Client: How does a small helical protein grip a surface where exposed hydrophobic side chains lie among lysines, an arginine and a few acids? The target is an abasic site processing protein from Bacillaceae, and the binder has 64 residues.

Target: MCGRYFLYYDKDFIIDAFNIVNEFDYEDRFNIAPSQDVLAIVKGSSGNRAGYMKWGLIPKWANDPKIGNKLINARSETIEEKPSFKESFYQKRCLIPASGFYEWVKEGNKKQPYQFTLEDNEPFAFAGIWSRWNQGPAGAGAEKITCSILTKESNSFMGTYHHRMPVMLRREKGELWLDRGTDKDILLALLSENNPELSAEPVTRDLNTR

Starting binder: QRRFRIRDFDENGSDEEAKRLFNEYLEEYKESPDDELREAIKRLYLRLFEDDGDDFDDFLEFMV

Modelled complex:
């Protein structure tokens, strides 16, 4: 499960990397966790637009929105088979910018957090999907916009740490992912392609306390 | 009286039926936990969301 990440690029770097056309609030975040609002990018009519979505996808057909707290990842290998995710795969894709992610690795009797970044530090985003849920009571909280990060089986490097990894896309492949006109076979190829090369470093700060 | 819709659920039934039954069975389980209902919810969980059941006990405990 890919369940923790960070984002520390300058706002202008993100805007340029993903061709964002709108104004949005932004600050560095070094410990982004499930159920929090996360920066996401979607294809708008006038270009790419950035905004915030809650991390944890609520399927539009779900009666209990708590289910979203468990749907923080969607497995790319079966995404077309799962009724919770397949409509969003076809119709509601997003990019989730990140500088890297964390994984806790068992070392003896404790779990050691590691951070994973791209070796070349070029901009990337997680492949994501989103949903609009509006079965809530009228008024505040009636509509929820939520997202999930797509995962895949880890490559050999990442597999020494964890068996799953997020799908990571650079700017050109990210544009293909966002474009509603992209052919399904191209979308599936993006999900199965190798991620860029990762580096891993142990983390010494305590991530569980904030 | 209808004995069990749970026993009648076919894994190959429609997606719309699976969605509806998941919502219905989860609400029933919250009010009256039952082992047969639990197993039906697990089958729907695997069909709708996940590929394995390793996290199902934690999932169900969280939802109720």

Consultant: It has to cover the nonpolar patches without stranding the charges around them. All structures and effects here are computed, not measured, and each outcome reflects how a model rates the predicted interface. Each design is built on and compared with the current lead, initially the starting binder, and its substitutions carry forward only if it takes over.

Client: What about R47E/F62L? Binder R47 grazes target E81, K82 and P83, while F62 rests against target K66, N69 and K70.

Consultant: Predicted affinity falls. E47 stays peripheral, and L62 loses both the packing and a backbone hydrogen bond with target K66. Leucine may cover the lysine stems less well than a ring, though R47E could contribute.

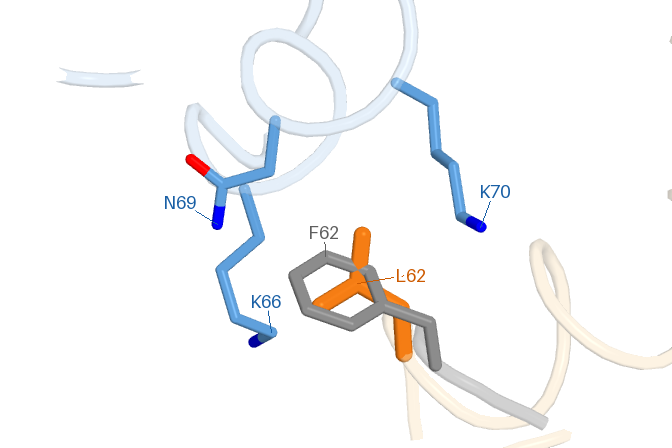
F62L beside target K66, N69 and K70, with the old side chain gray, the new one orange and target residues blue. Each close-up shows one of several predicted models, with close polar atoms joined by dashes; only those that persist from model to model count as bonds in the text.

Client: And D15E/D51W/M63L? Binder D15 pairs with target K86. Loop residue D51 forms salt bridges with target R75 and K82 and hydrogen-bonds to T78, while M63 lies against target D64, K66 and I67.

Consultant: This design is predicted to bind worse. E15 keeps its salt bridge, L63 leaves target D64, and W51 only leans on target T78. Giving up an acid between two positive charges is a plausible cost.

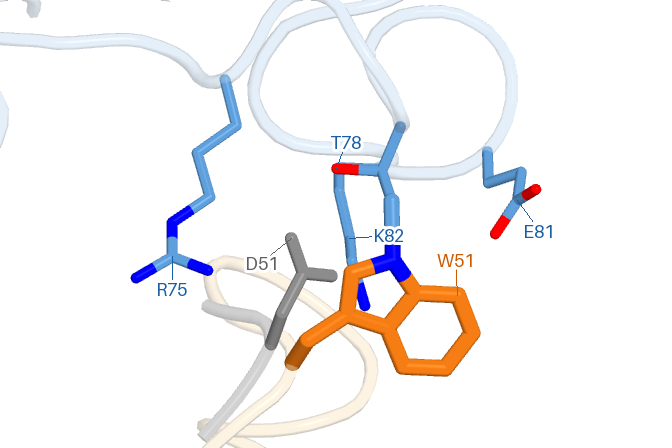
D51W with target R75, T78, E81 and K82.

Client: L48V/F49R changes the second helix. Binder L48 sits on target W61 and P83, and F49 on target W61, I67, L71 and S84.

Consultant: It is expected to be a much weaker binder, and no reliable pose emerges. Arginine probably suits this hydrophobic patch poorly.

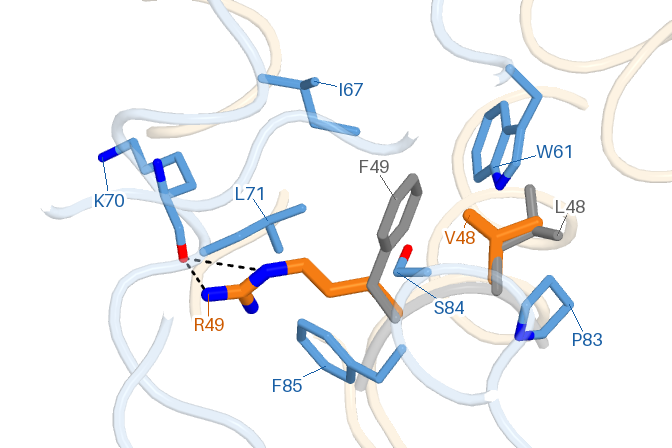
L48V/F49R near target W61, I67, L71 and P83.

Client: Suppose it is L48V/F59H instead? Binder F59, in the third helix, covers target I67 and K70.

Consultant: That underperforms in silico. V48 retains leucine's partners, and H59 adds target L71 and a hydrogen bond to the I67 backbone, but binder F62 slips off target K70. The milder loss suggests that F49R contributed to the previous design's large drop.

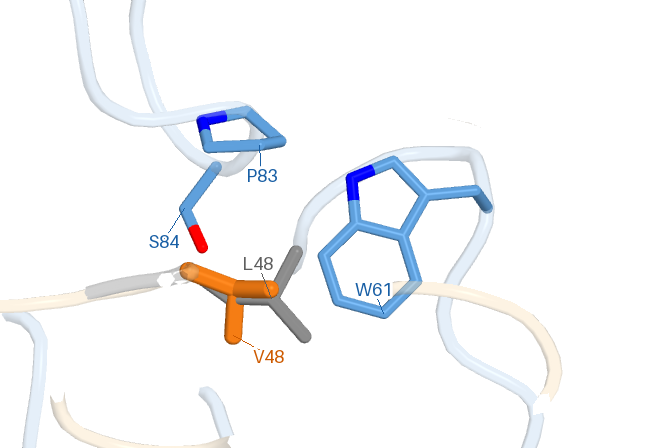
L48V against target W61, P83 and S84.

Client: What does K19M/F49I/E50V do? Binder K19, in the first helix, touches target W61. F49 covers the hydrophobic patch, and E50 forms a salt bridge with target R75.

Consultant: Predicted affinity rises, making this the current lead. M19 reaches both target W61 and P83, a nonpolar surface that may favor methionine over lysine. I49 and V50 make only faint contact and the salt bridge is gone, so the contacts explain little of the gain, and no single substitution can take credit.

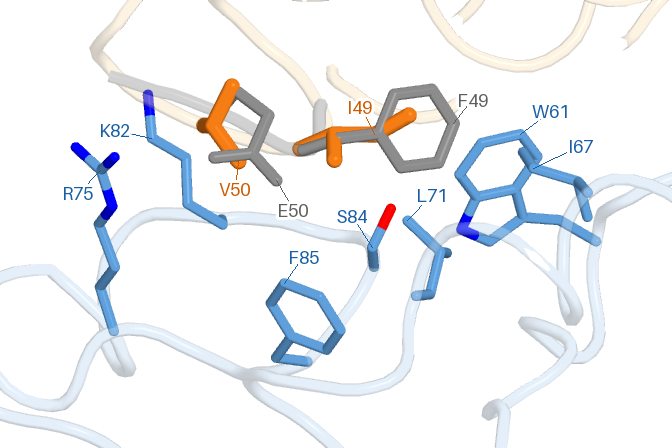
F49I/E50V near target W61, I67, L71 and R75.

Client: Take D52Q/F59K. Binder D52 pairs with target R75, and F59 lies on target I67 and K70.

Consultant: It is predicted to bind far worse, with no trustworthy placement. Losing a salt bridge and putting a positive charge beside target K70 could each be responsible.

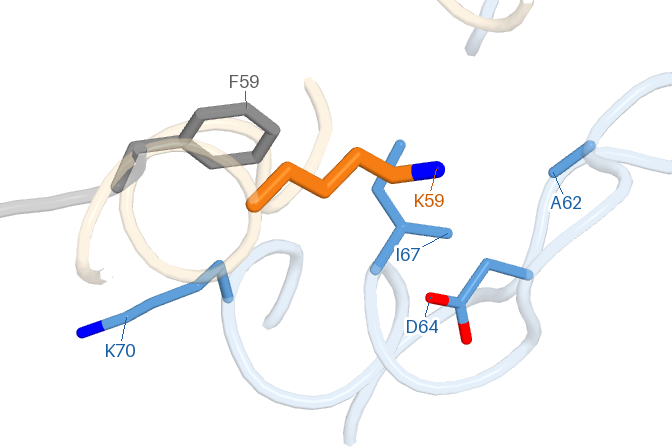
F59K laid onto the earlier pose, near target D64, I67 and K70.

Client: How about M19I/L48D? Both binder positions rest on target W61 and P83.

Consultant: The pair is expected to reduce affinity sharply. I19 keeps both partners. D48 preserves the backbone hydrogen bonds to target S84 but loses W61, likely because a short, charged side chain makes a poor cover for tryptophan.

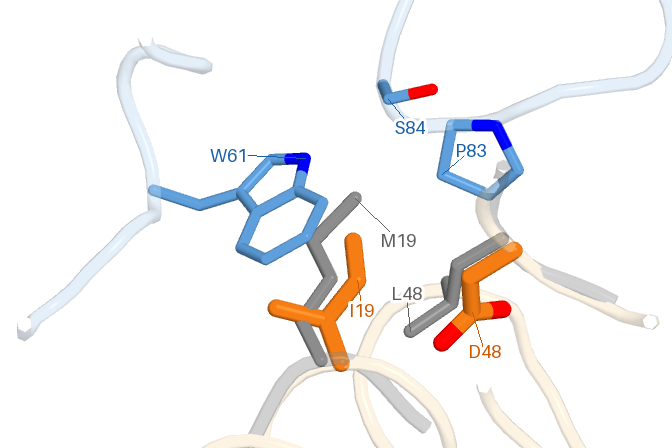
M19I/L48D with target W61, P83 and S84.

Client: Consider N23Q/L48T/M63Y. Binder N23 hydrogen-bonds to the backbone of target W61 and N63. L48 touches target W61 and P83, and M63 touches target D64, K66 and I67.

Consultant: This design underperforms badly in silico. Q23 keeps those bonds and adds packing, but T48 loses target W61, Y63 stops packing against target K66, and binder F22 leaves target I67. Thinner hydrophobic coverage may outweigh what glutamine adds.

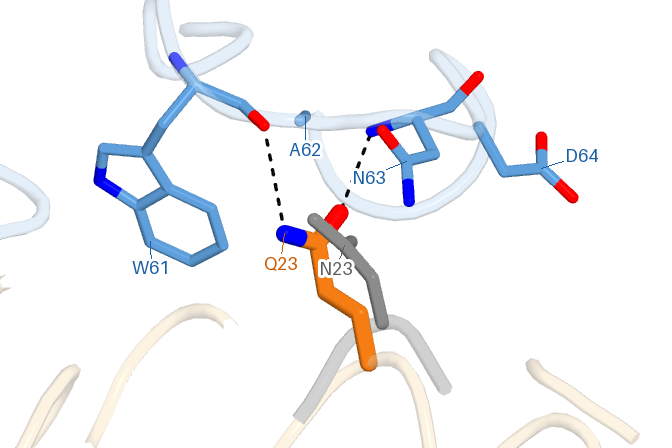
N23Q beside target W61, A62, N63 and D64.

Client: And F59R/F62Y? Between them, these binder rings cover target K66, I67, N69 and K70.

Consultant: Predicted affinity falls steeply. R59 loses target I67 and stays against K70, where like charges may repel. Y62 gains a hydrogen bond to target N69 but gives up K66.

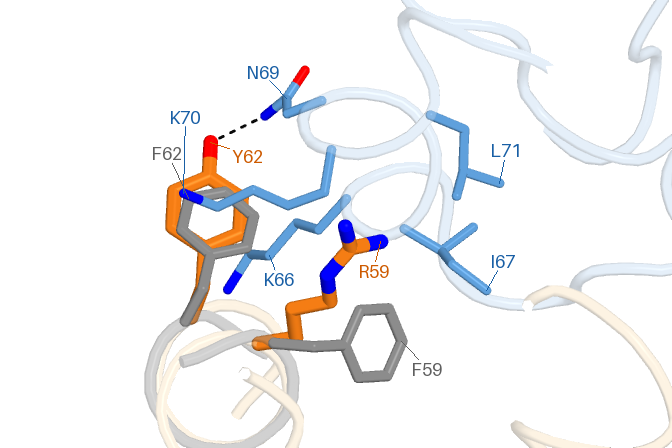
F59R/F62Y among target K66, I67, N69 and K70.

Client: What of R47T/L48M? Binder R47 only brushes the target, while L48 sits on target W61 and P83.

Consultant: It is expected to be a weaker binder. Both new residues keep the old contacts, although binder M19 loses target P83. The contacts offer no clear explanation.

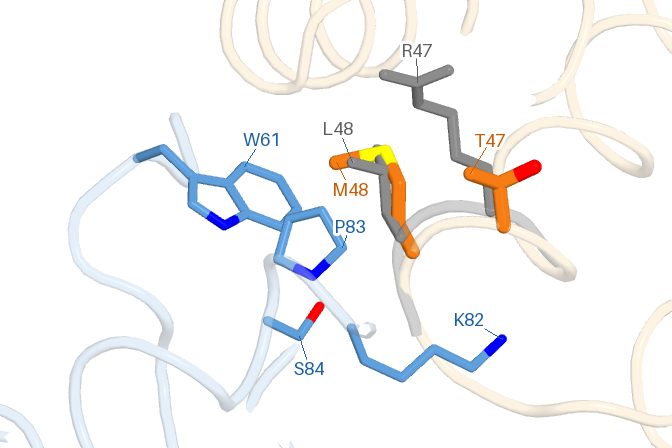
R47T/L48M near target W61, K82, P83 and S84.

Client: How does K30P/D58Q/F59V fare? Binder K30 forms a salt bridge with target D64, D58 skims target K70, and F59 covers target I67 and K70.

Consultant: It is predicted to bind much worse, and the pose is uncertain. Proline removes the charge and may distort the first helix, while valine offers less surface than phenylalanine.

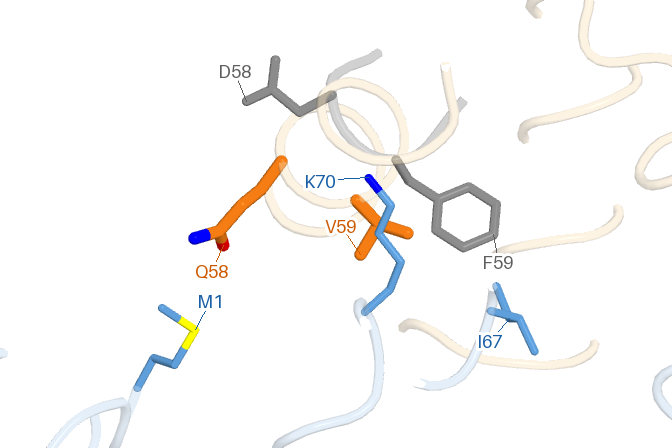
D58Q/F59V near target I67 and K70.

Client: Now N23Y/L48M/I49A. Binder N23 bonds to the target backbone, L48 rests on target W61 and P83, and I49 lightly touches target I67 and L71, among others.

Consultant: The combination is expected to reduce affinity greatly, leaving no dependable pose. L48M appeared earlier with a milder loss, so suspicion falls on tyrosine displacing the hydrogen-bonding amide or alanine leaving a gap.

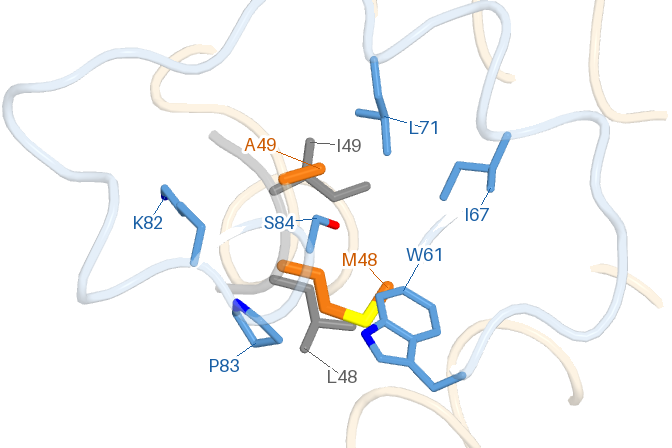
L48M/I49A near target W61, I67, L71 and P83.

Client: What happens with L48W/F62W? Binder L48 covers target W61 and P83, with its backbone bonded to target S84. F62 lies along target K66, N69 and K70.

Consultant: Predicted affinity falls a long way. W62 keeps its partners and adds a hydrogen bond, but W48 loses target W61 and S84, and binder F59 leaves target I67. Tryptophan may be too bulky for position 48.

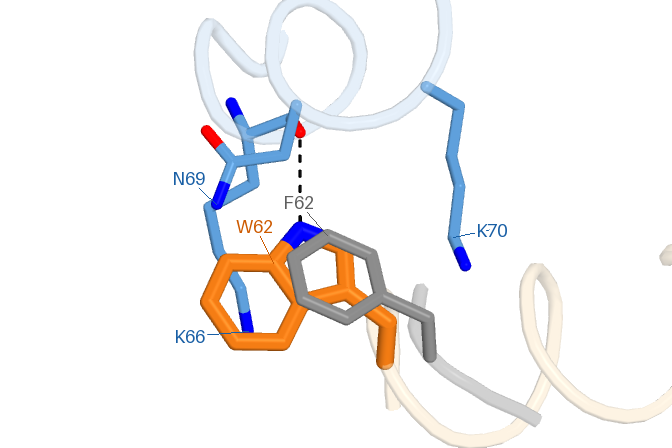
F62W against target K66, N69 and K70.

Client: And N23K/D51N? Binder N23 bonds to the backbone of target W61 and N63, and D51 now touches target T78 and pairs with K82.

Consultant: This is expected to be a far weaker binder, with no convincing pose. Asparagine keeps aspartate's shape without its charge, and lysine lacks the amide of N23. Either loss could matter.

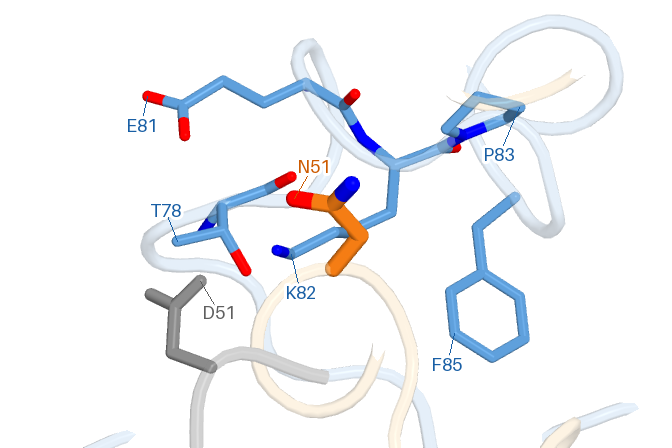
D51N laid onto the earlier pose, near target T78, E81 and K82.

Client: What about K30R/D55E? Binder K30 pairs with target D64, and D55, in the third helix, has no lasting target contact.

Consultant: It outperforms the current lead in silico and replaces it. R30 keeps the salt bridge, binder E27 no longer sits near the like-charged target D64, and binder D52 now packs against target R75. Arginine may engage the acid better, although E55, still without a steady partner, could help by stabilizing its helix.

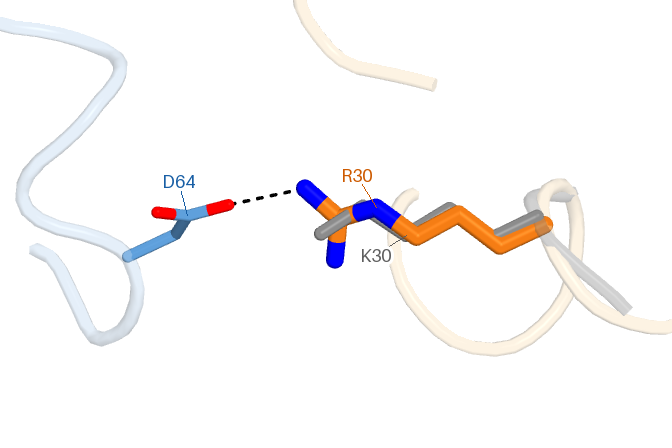
K30R with target D64.

Client: And D51Y/M63D? Binder D51 pairs with target K82 while lying near E81, and M63 rests on target D64, K66 and I67.

Consultant: It is predicted to bind far worse, and cannot be placed with confidence. Tyrosine forfeits the salt bridge, and aspartate would put a negative charge beside target D64 and I67.

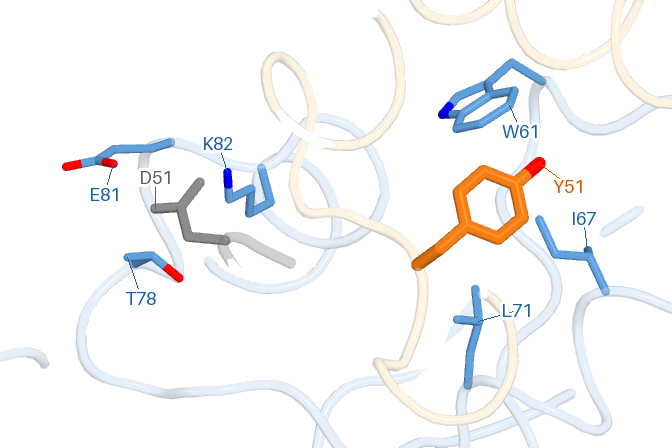
D51Y laid onto the earlier pose, near target T78, E81 and K82.

Client: Which design comes out best overall?

Consultant: The one carrying K19M/K30R/F49I/E50V/D55E. It is predicted to bind better than the start and has a confidently modelled interface, in which I49 packs against target L71 and V50 against target R75.

Final binder: QRRFRIRDFDENGSDEEAMRLFNEYLEEYRESPDDELREAIKRLYLRLIVDDGDEFDDFLEFMV

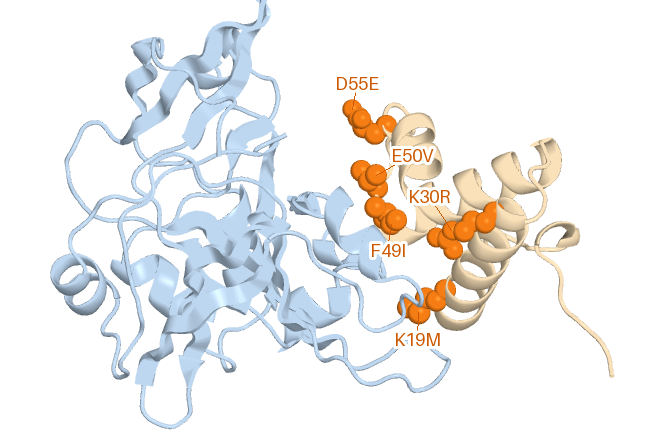
The whole final complex, with the target pale blue, the binder pale orange and side chains that differ from the start as orange spheres.

Client: So what does this target want from a binder?

Consultant: The predictions favor a hydrophobic center with matched charges around it, though every design changes several positions, so individual roles are inferred. Binder M19, F22 and L48 cover target W61, and L48 also anchors to target S84 through its backbone. Position 49 suits a sizeable nonpolar side chain. Binder F59, F62 and M63 cover the target stretch from D64 to K70, and N23 supplies a small amide for the target backbone.

At the rim, the predictions favor binder acids at 15, 51 and 52, facing target K86, K82 and R75, and arginine at 30, facing target D64. They argue against polar or bulky residues at binder position 48, where even valine and methionine bring no predicted gain. They also discourage positive charge at 49 or 59, an acid at 63, proline at 30, and removing the charge at 51 or 52.